The target is an adhesin from Bacillales.

Target sequence: MKITEVAENKLLEMIKENGAQGIRFYFAGQGCCGPQLGVSLDSPETTDKVLMINKIQVAMDERVQDMTEAVVIDFTEGGLVLSGLPEQNC

Starting nanobody, numbered sequentially along the chain: QVQLQESGGGLVQAGGSLRLSCTTSGFSFRYFTTSWFRQAPGEEREFVGAISSYGGSTDYADSVKGRFTISRDNAKNTFYLQMNSLKTEDTAVYYCAASLFNDLRSPALVSYWGQGTQVTVSS

Computed backbone of the complex, before any changes:
Amino acid sequence: MKITEVAENKLLEMIKENGAQGIRFYFAGQGCCGPQLGVSLDSPETTDKVLMINKIQVAMDERVQDMTEAVVIDFTEGGLVLSGLPEQNC
Amino acid sequence: QVQLQESGGGLVQAGGSLRLSCTTSGFSFRYFTTSWFRQAPGEEREFVGAISSYGGSTDYADSVKGRFTISRDNAKNTFYLQMNSLKTEDTAVYYCAASLFNDLRSPALVSYWGQGTQVTVSS
Repeated sequence: MKITEVAENKLLEMIKENGAQGIRFYFAGQGCCGPQLGVSLDSPETTDKVLMINKIQVAMDERVQDMTEAVVIDFTEGGLVLSGLPEQNC
Repeated sequence: QVQLQESGGGLVQAGGSLRLSCTTSGFSFRYFTTSWFRQAPGEEREFVGAISSYGGSTDYADSVKGRFTISRDNAKNTFYLQMNSLKTEDTAVYYCAASLFNDLRSPALVSYWGQGTQVTVSS
């Protein structure tokens, strides 16, 4: 997983304003195309993999950890964007 | 404590109108993209429309374009779905949602979901 400098600066602002510790990748359920993930500002769960990407604390549910390996978080004109999720056959 | 609560659902005749509201608390609303999804019995949750946090860009499912309008009021931490020219096909549970990311159409990457409100359109 990578977080661009622009995205990191924006996430730090959002984390501070929400009083959060970082971001969390959670398991959002099983979709027709495979596992679905979500991202929130919630605190880590006890079973999460927790790591630092640059200055950002990132917690990951074990069920979605492998899906995030190639993820890139960026910030564009429209806001935060996420790319590099595994392609799904749907 | 994050909360999203839908209101304004109910029974309406075809051709009628409803306005749904989603009142939010417990997060910095202005940073989040906000959206509406719906789910009919036995079907997957379907995108209805979204409004971005930055620039106020909107997107709508083809099935509702020209009939539904999304708006938001950052001062009230609330966003809305105005539904006009309702059809029986619009019958569903409607969910509001908030996301950190500007991916308007996907239920993936949603940060927080509401509990849902029933909309029933009779002929």

All structures and binding outcomes described here are computed predictions, not measurements.

## Trial 1: Phe101Tyr

Phe101Tyr, in the binder's CDR3, is strongly disfavored by the calculation relative to the starting design, our first reference. Phe101 sits against a hydrophobic patch of target Val39, Ile73, Leu80, Val81 and Leu82. The tyrosine variant cannot be placed reliably, perhaps because its hydroxyl would be buried without a partner.

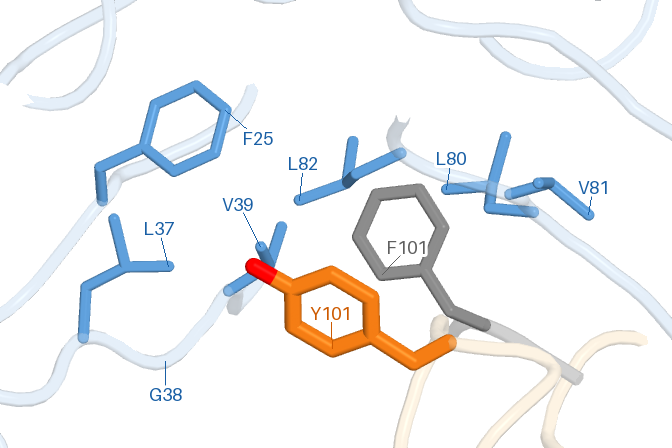
Phe101Tyr, with the old side chain gray, the new one orange, and target residues including Val39, Leu80 and Leu82 blue. The close-ups each come from a single predicted structure, whose polar contacts are dashed; the text counts only contacts that most of the models share.

## Trial 2: Tyr112Phe

The calculation strongly disfavors Tyr112Phe, at the end of CDR3. Tyr112 rests on target Ser40 and hydrogen-bonds to the backbone of Leu41. Phenylalanine keeps the ring but lacks the hydroxyl, and the binding mode becomes uncertain, suggesting that this bond is an anchor.

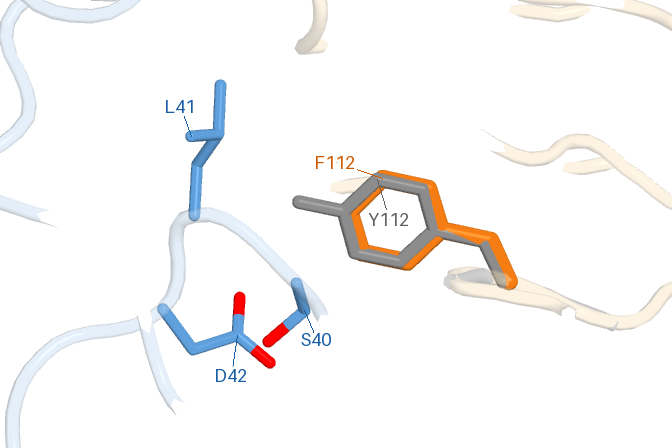
Tyr112Phe, with the variant laid onto the earlier pose, beside target Ser40, Leu41 and Asp42.

## Trial 3: Asn102Asp

Asn102Asp in CDR3 is disfavored. Asn102 lies against target Gly78 and hydrogen-bonds to its backbone, while its own main chain pairs with target Leu80. No dependable complex emerges with aspartate, whose negative charge may sit poorly near backbone carbonyls.

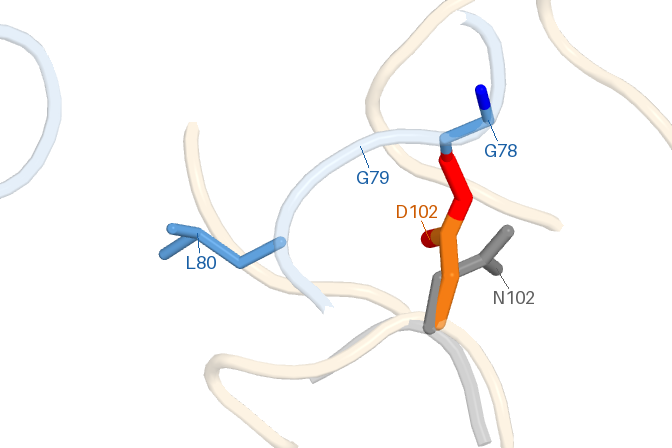
Asn102Asp beside target Gly78, Gly79 and Leu80.

## Trial 4: Leu109Gly

Leu109Gly, also in CDR3, is favored by the calculation and becomes the reference. Leucine's contact with target Leu82 goes, and glycine only grazes Leu37, Gly38 and Val39. Binder Val110 gains a main-chain hydrogen bond with target Val39, while binder Tyr54 leaves target Phe75. Removing the side chain probably lets the loop lie closer to the target strand.

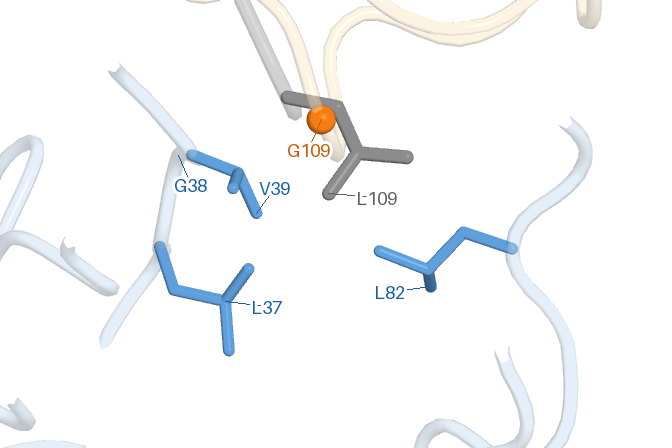
Leu109Gly with target Leu37, Gly38, Val39 and Leu82.

## Trial 5: Ala108Gln

The neighboring change Ala108Gln is favored and joins Gly109 in the reference. Alanine hardly reaches target Leu37 and Leu85, whereas glutamine lies against Gln36 and Leu85 and hydrogen-bonds to the Leu37 backbone. Binder Gly109 now pairs with that backbone too. The extended pairing seems to outweigh the contacts lost between binder Tyr54 and target Lys10, and between binder Leu100 and target Ser40.

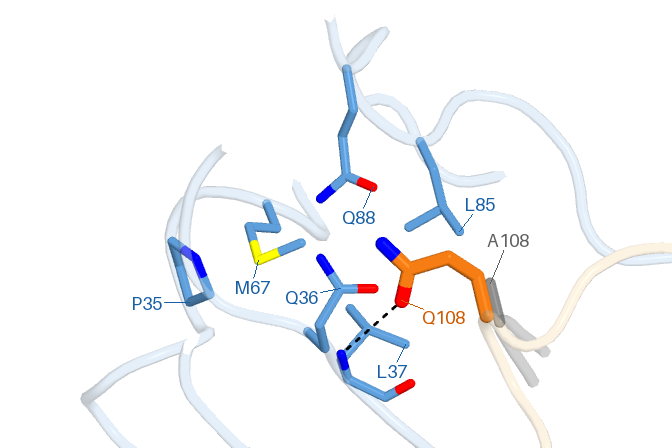
Ala108Gln among target residues including Gln36, Leu37, Leu85 and Gln88.

## Trial 6: Phe101Asp

Phe101Asp in CDR3 is heavily disfavored. It removes the ring from the target patch around Val39, Ile73 and Leu80, and leaves no trustworthy placement. A short, charged side chain would cover little of this greasy surface and be costly to strip of water.

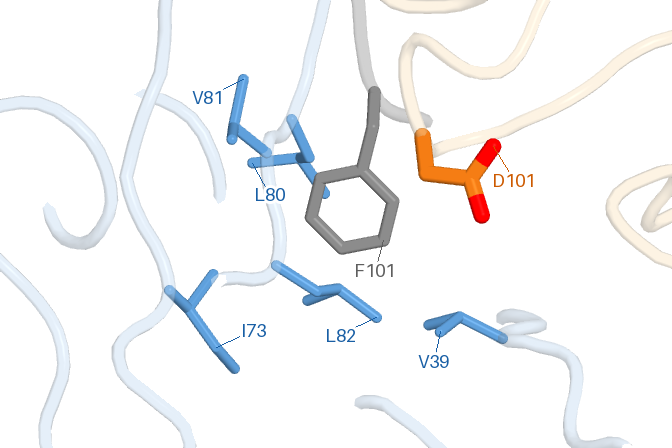
Phe101Asp with target Val39, Ile73, Leu80, Val81 and Leu82.

## Trial 7: Phe27His

In CDR1, the calculation disfavors Phe27His. Histidine settles against target Asn18, which phenylalanine only brushes. Binder Tyr54 gains contact with target Lys10 and Gly79, and binder Gln108 bonds to target Gln88, while binder Tyr31 loses its packing against target Glu13. These contacts, mostly gains, do not explain the result.

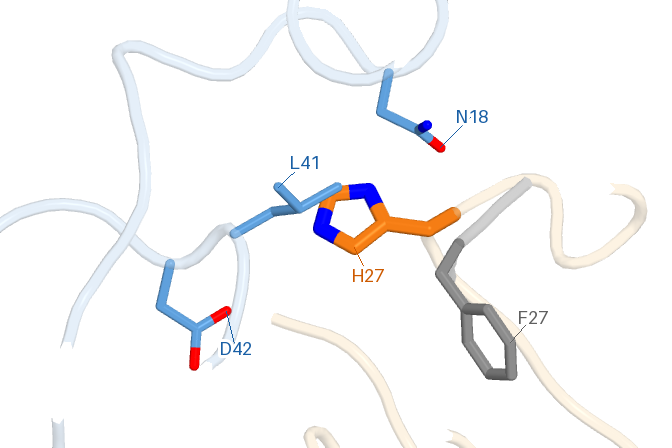
Phe27His near target Asn18, Leu41 and Asp42.

## Trial 8: Phe101Trp

Enlarging the CDR3 ring with Phe101Trp is strongly disfavored. Tryptophan still meets target Val39, Ile73, Leu80 and Leu82, but not Val81. Target Val39 also loses its contact with binder Leu100 and its main-chain bond with binder Val110, and binder Gln108 leaves target Leu85. The extra bulk appears to push the surrounding loop out of place.

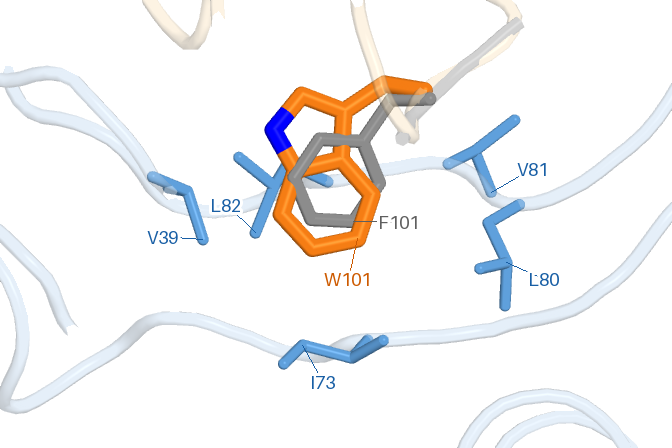
Phe101Trp against target Val39, Ile73, Leu80, Val81 and Leu82.

## Trial 9: Gly109Lys

Gly109Lys in CDR3 is disfavored by a wide margin. Lysine reaches target Leu82 and hydrogen-bonds to its backbone, but glycine's pairing with target Leu37 disappears. Binder Gln108 also loses its hold on target Leu37 and Leu85. New contacts from binder Tyr54 to target Phe75, Gly78 and Gly79 do not compensate. As with leucine, a side chain here seems to obstruct strand pairing.

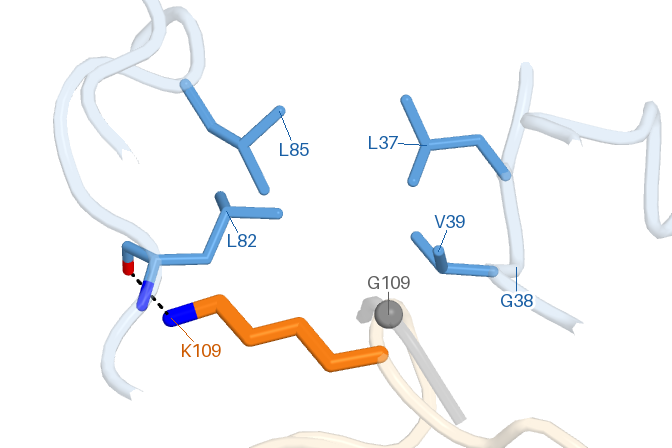
Gly109Lys with target Leu37, Gly38, Val39, Leu82 and Leu85.

## Trial 10: Ser111Ile

The calculation strongly disfavors Ser111Ile in CDR3. Serine bonds to target Tyr26 through its main chain and to the target Val39 backbone through its hydroxyl. The isoleucine variant has no reliable docking, plausibly because a branched hydrocarbon both forfeits the hydroxyl bond and crowds the strand.

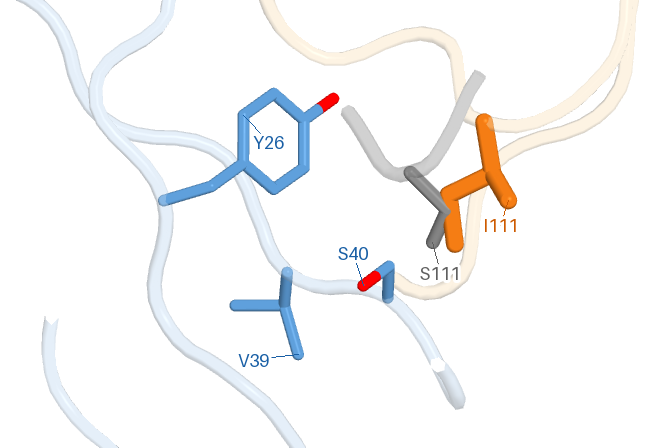
Ser111Ile beside target Tyr26, Val39 and Ser40.

## Trial 11: Gln108Glu

Gln108Glu, a CDR3 change of charge with little change of shape, is strongly disfavored. Glutamate stays against target Gln36 but loses Leu85 and the hydrogen bond to the Leu37 backbone, while binder Tyr54 regains target Phe75. Glutamine's amide probably donates to a backbone carbonyl, which a carboxylate cannot do.

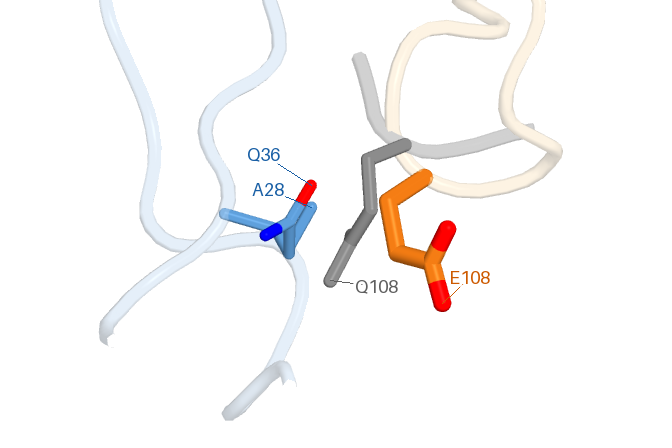
Gln108Glu, with the old binder laid onto the new pose, near target Ala28 and Gln36.

## Trial 12: Asn102Val

The calculation favors Asn102Val in CDR3, and it is carried into the reference. Valine keeps the contacts with target Gly78 and Gly79 and the main-chain pairing with Leu80. Asparagine's side-chain bond to Gly78 goes, as does the contact of binder Gln108 with target Leu85, so neither looks essential. No new contact explains the gain, though valine's preference for an extended backbone may steady the pairing.

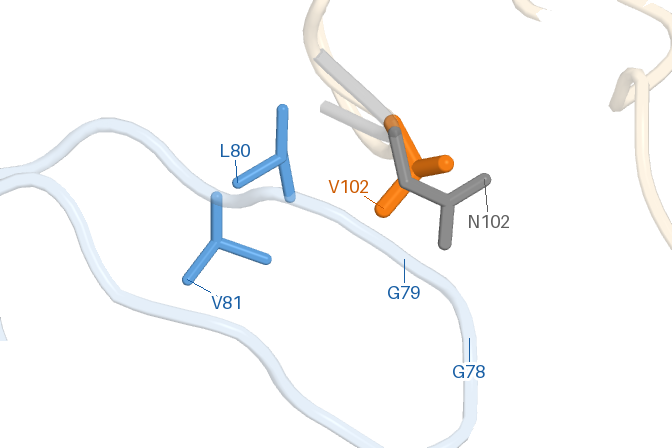
Asn102Val with target Gly78, Gly79, Leu80 and Val81.

## Trial 13: Ser53Ala

Ser53Ala in CDR2 is neither favored nor disfavored to any clear degree, so the reference keeps serine. Neither residue makes lasting contact with the target, which fits the unchanged outcome.

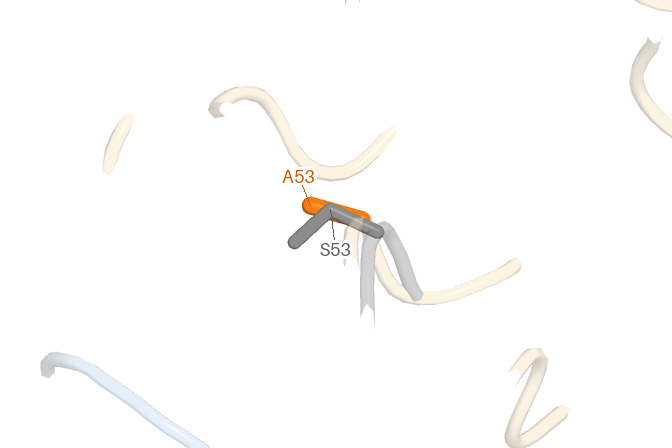
Ser53Ala, with no target residue close enough to be drawn.

## Trial 14: Gln108Phe

Back in CDR3, Gln108Phe is heavily disfavored. In the current reference, glutamine touches target Gln36 and Gln88 and hydrogen-bonds to Gln88 and the Leu37 backbone. Phenylalanine lies against Gln36, Leu85 and Gln88 but makes neither bond, so packing alone apparently cannot replace the amide.

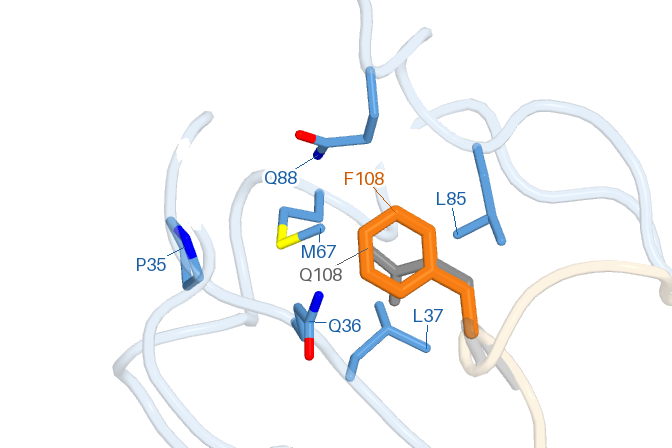
Gln108Phe among target residues including Gln36, Leu37, Leu85 and Gln88.

## Trial 15: Phe101His

The CDR3 change Phe101His is strongly disfavored by the calculation. Phenylalanine covers target Val39, Ile73 and Leu80 through Leu82, whereas the histidine variant cannot be positioned with confidence. Its ring is probably too small and polar for this patch.

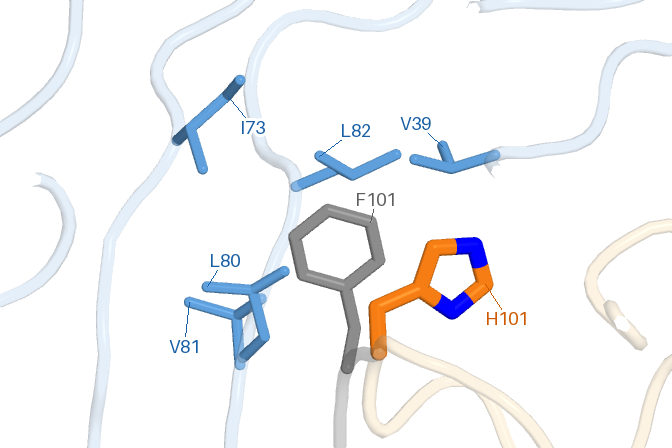
Phe101His with target Val39, Ile73, Leu80, Val81 and Leu82.

## Trial 16: Gln108Ile

Gln108Ile in CDR3 is disfavored. Isoleucine only skims target Gln36, Leu37, Leu85 and Gln88, and glutamine's hydrogen bonds to Leu37 and Gln88 are gone. This again points to the amide, although the contacts do not explain why isoleucine costs less than phenylalanine.

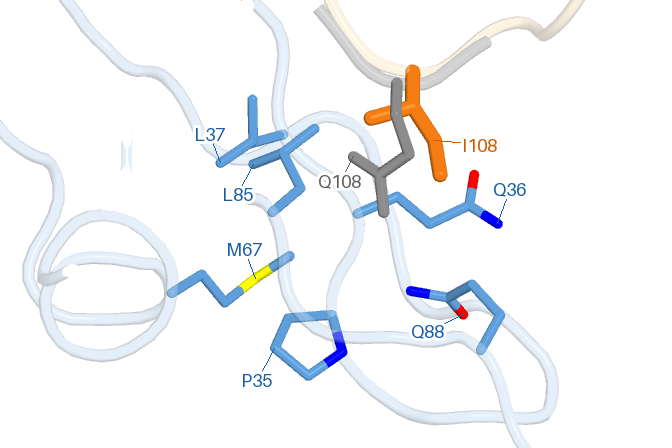
Gln108Ile near target residues including Gln36, Leu37, Leu85 and Gln88.

## What the target wants

The best design carries Leu109Gly, Ala108Gln and Asn102Val. The calculation strongly favors it over the start, and its interface is predicted with confidence.

Final sequence: QVQLQESGGGLVQAGGSLRLSCTTSGFSFRYFTTSWFRQAPGEEREFVGAISSYGGSTDYADSVKGRFTISRDNAKNTFYLQMNSLKTEDTAVYYCAASLFVDLRSPQGVSYWGQGTQVTVSS

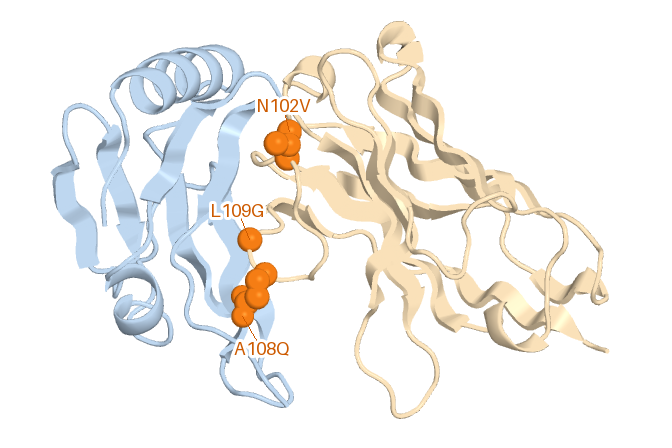
The whole final complex, with the target pale blue, the binder pale orange, and side chains that differ from the start as orange spheres.

The predictions favor a CDR3 that covers the target's hydrophobic patch while hydrogen-bonding along its exposed backbone. Binder Phe101 suits the patch around target Val39, Ile73 and Leu80 far better than tyrosine, tryptophan, histidine or aspartate. Next to it, position 102 pairs with target Leu80 and does best with neutral, branched valine among the residues tried.

Along the target strand from Gln36 to Ser40 and on to Leu41, the favored binder offers an amide at Gln108, no side chain at Gly109, main-chain pairing at Val110, and hydroxyls at Ser111 and Tyr112. Binder Ser28, Tyr31, Phe32, Glu44 and Leu100 also touch the target in the model, but their preferences are untested. Binder position 27 fares better as phenylalanine than histidine, while position 53 is indifferent between serine and alanine.

The predictions argue against negative charge at binder positions 101, 102 and 108, bulk at 109 and 111, and nonpolar replacements for Gln108, Ser111 or Tyr112. Added contacts elsewhere are not favored when they cost the hydrogen bonds along this strand.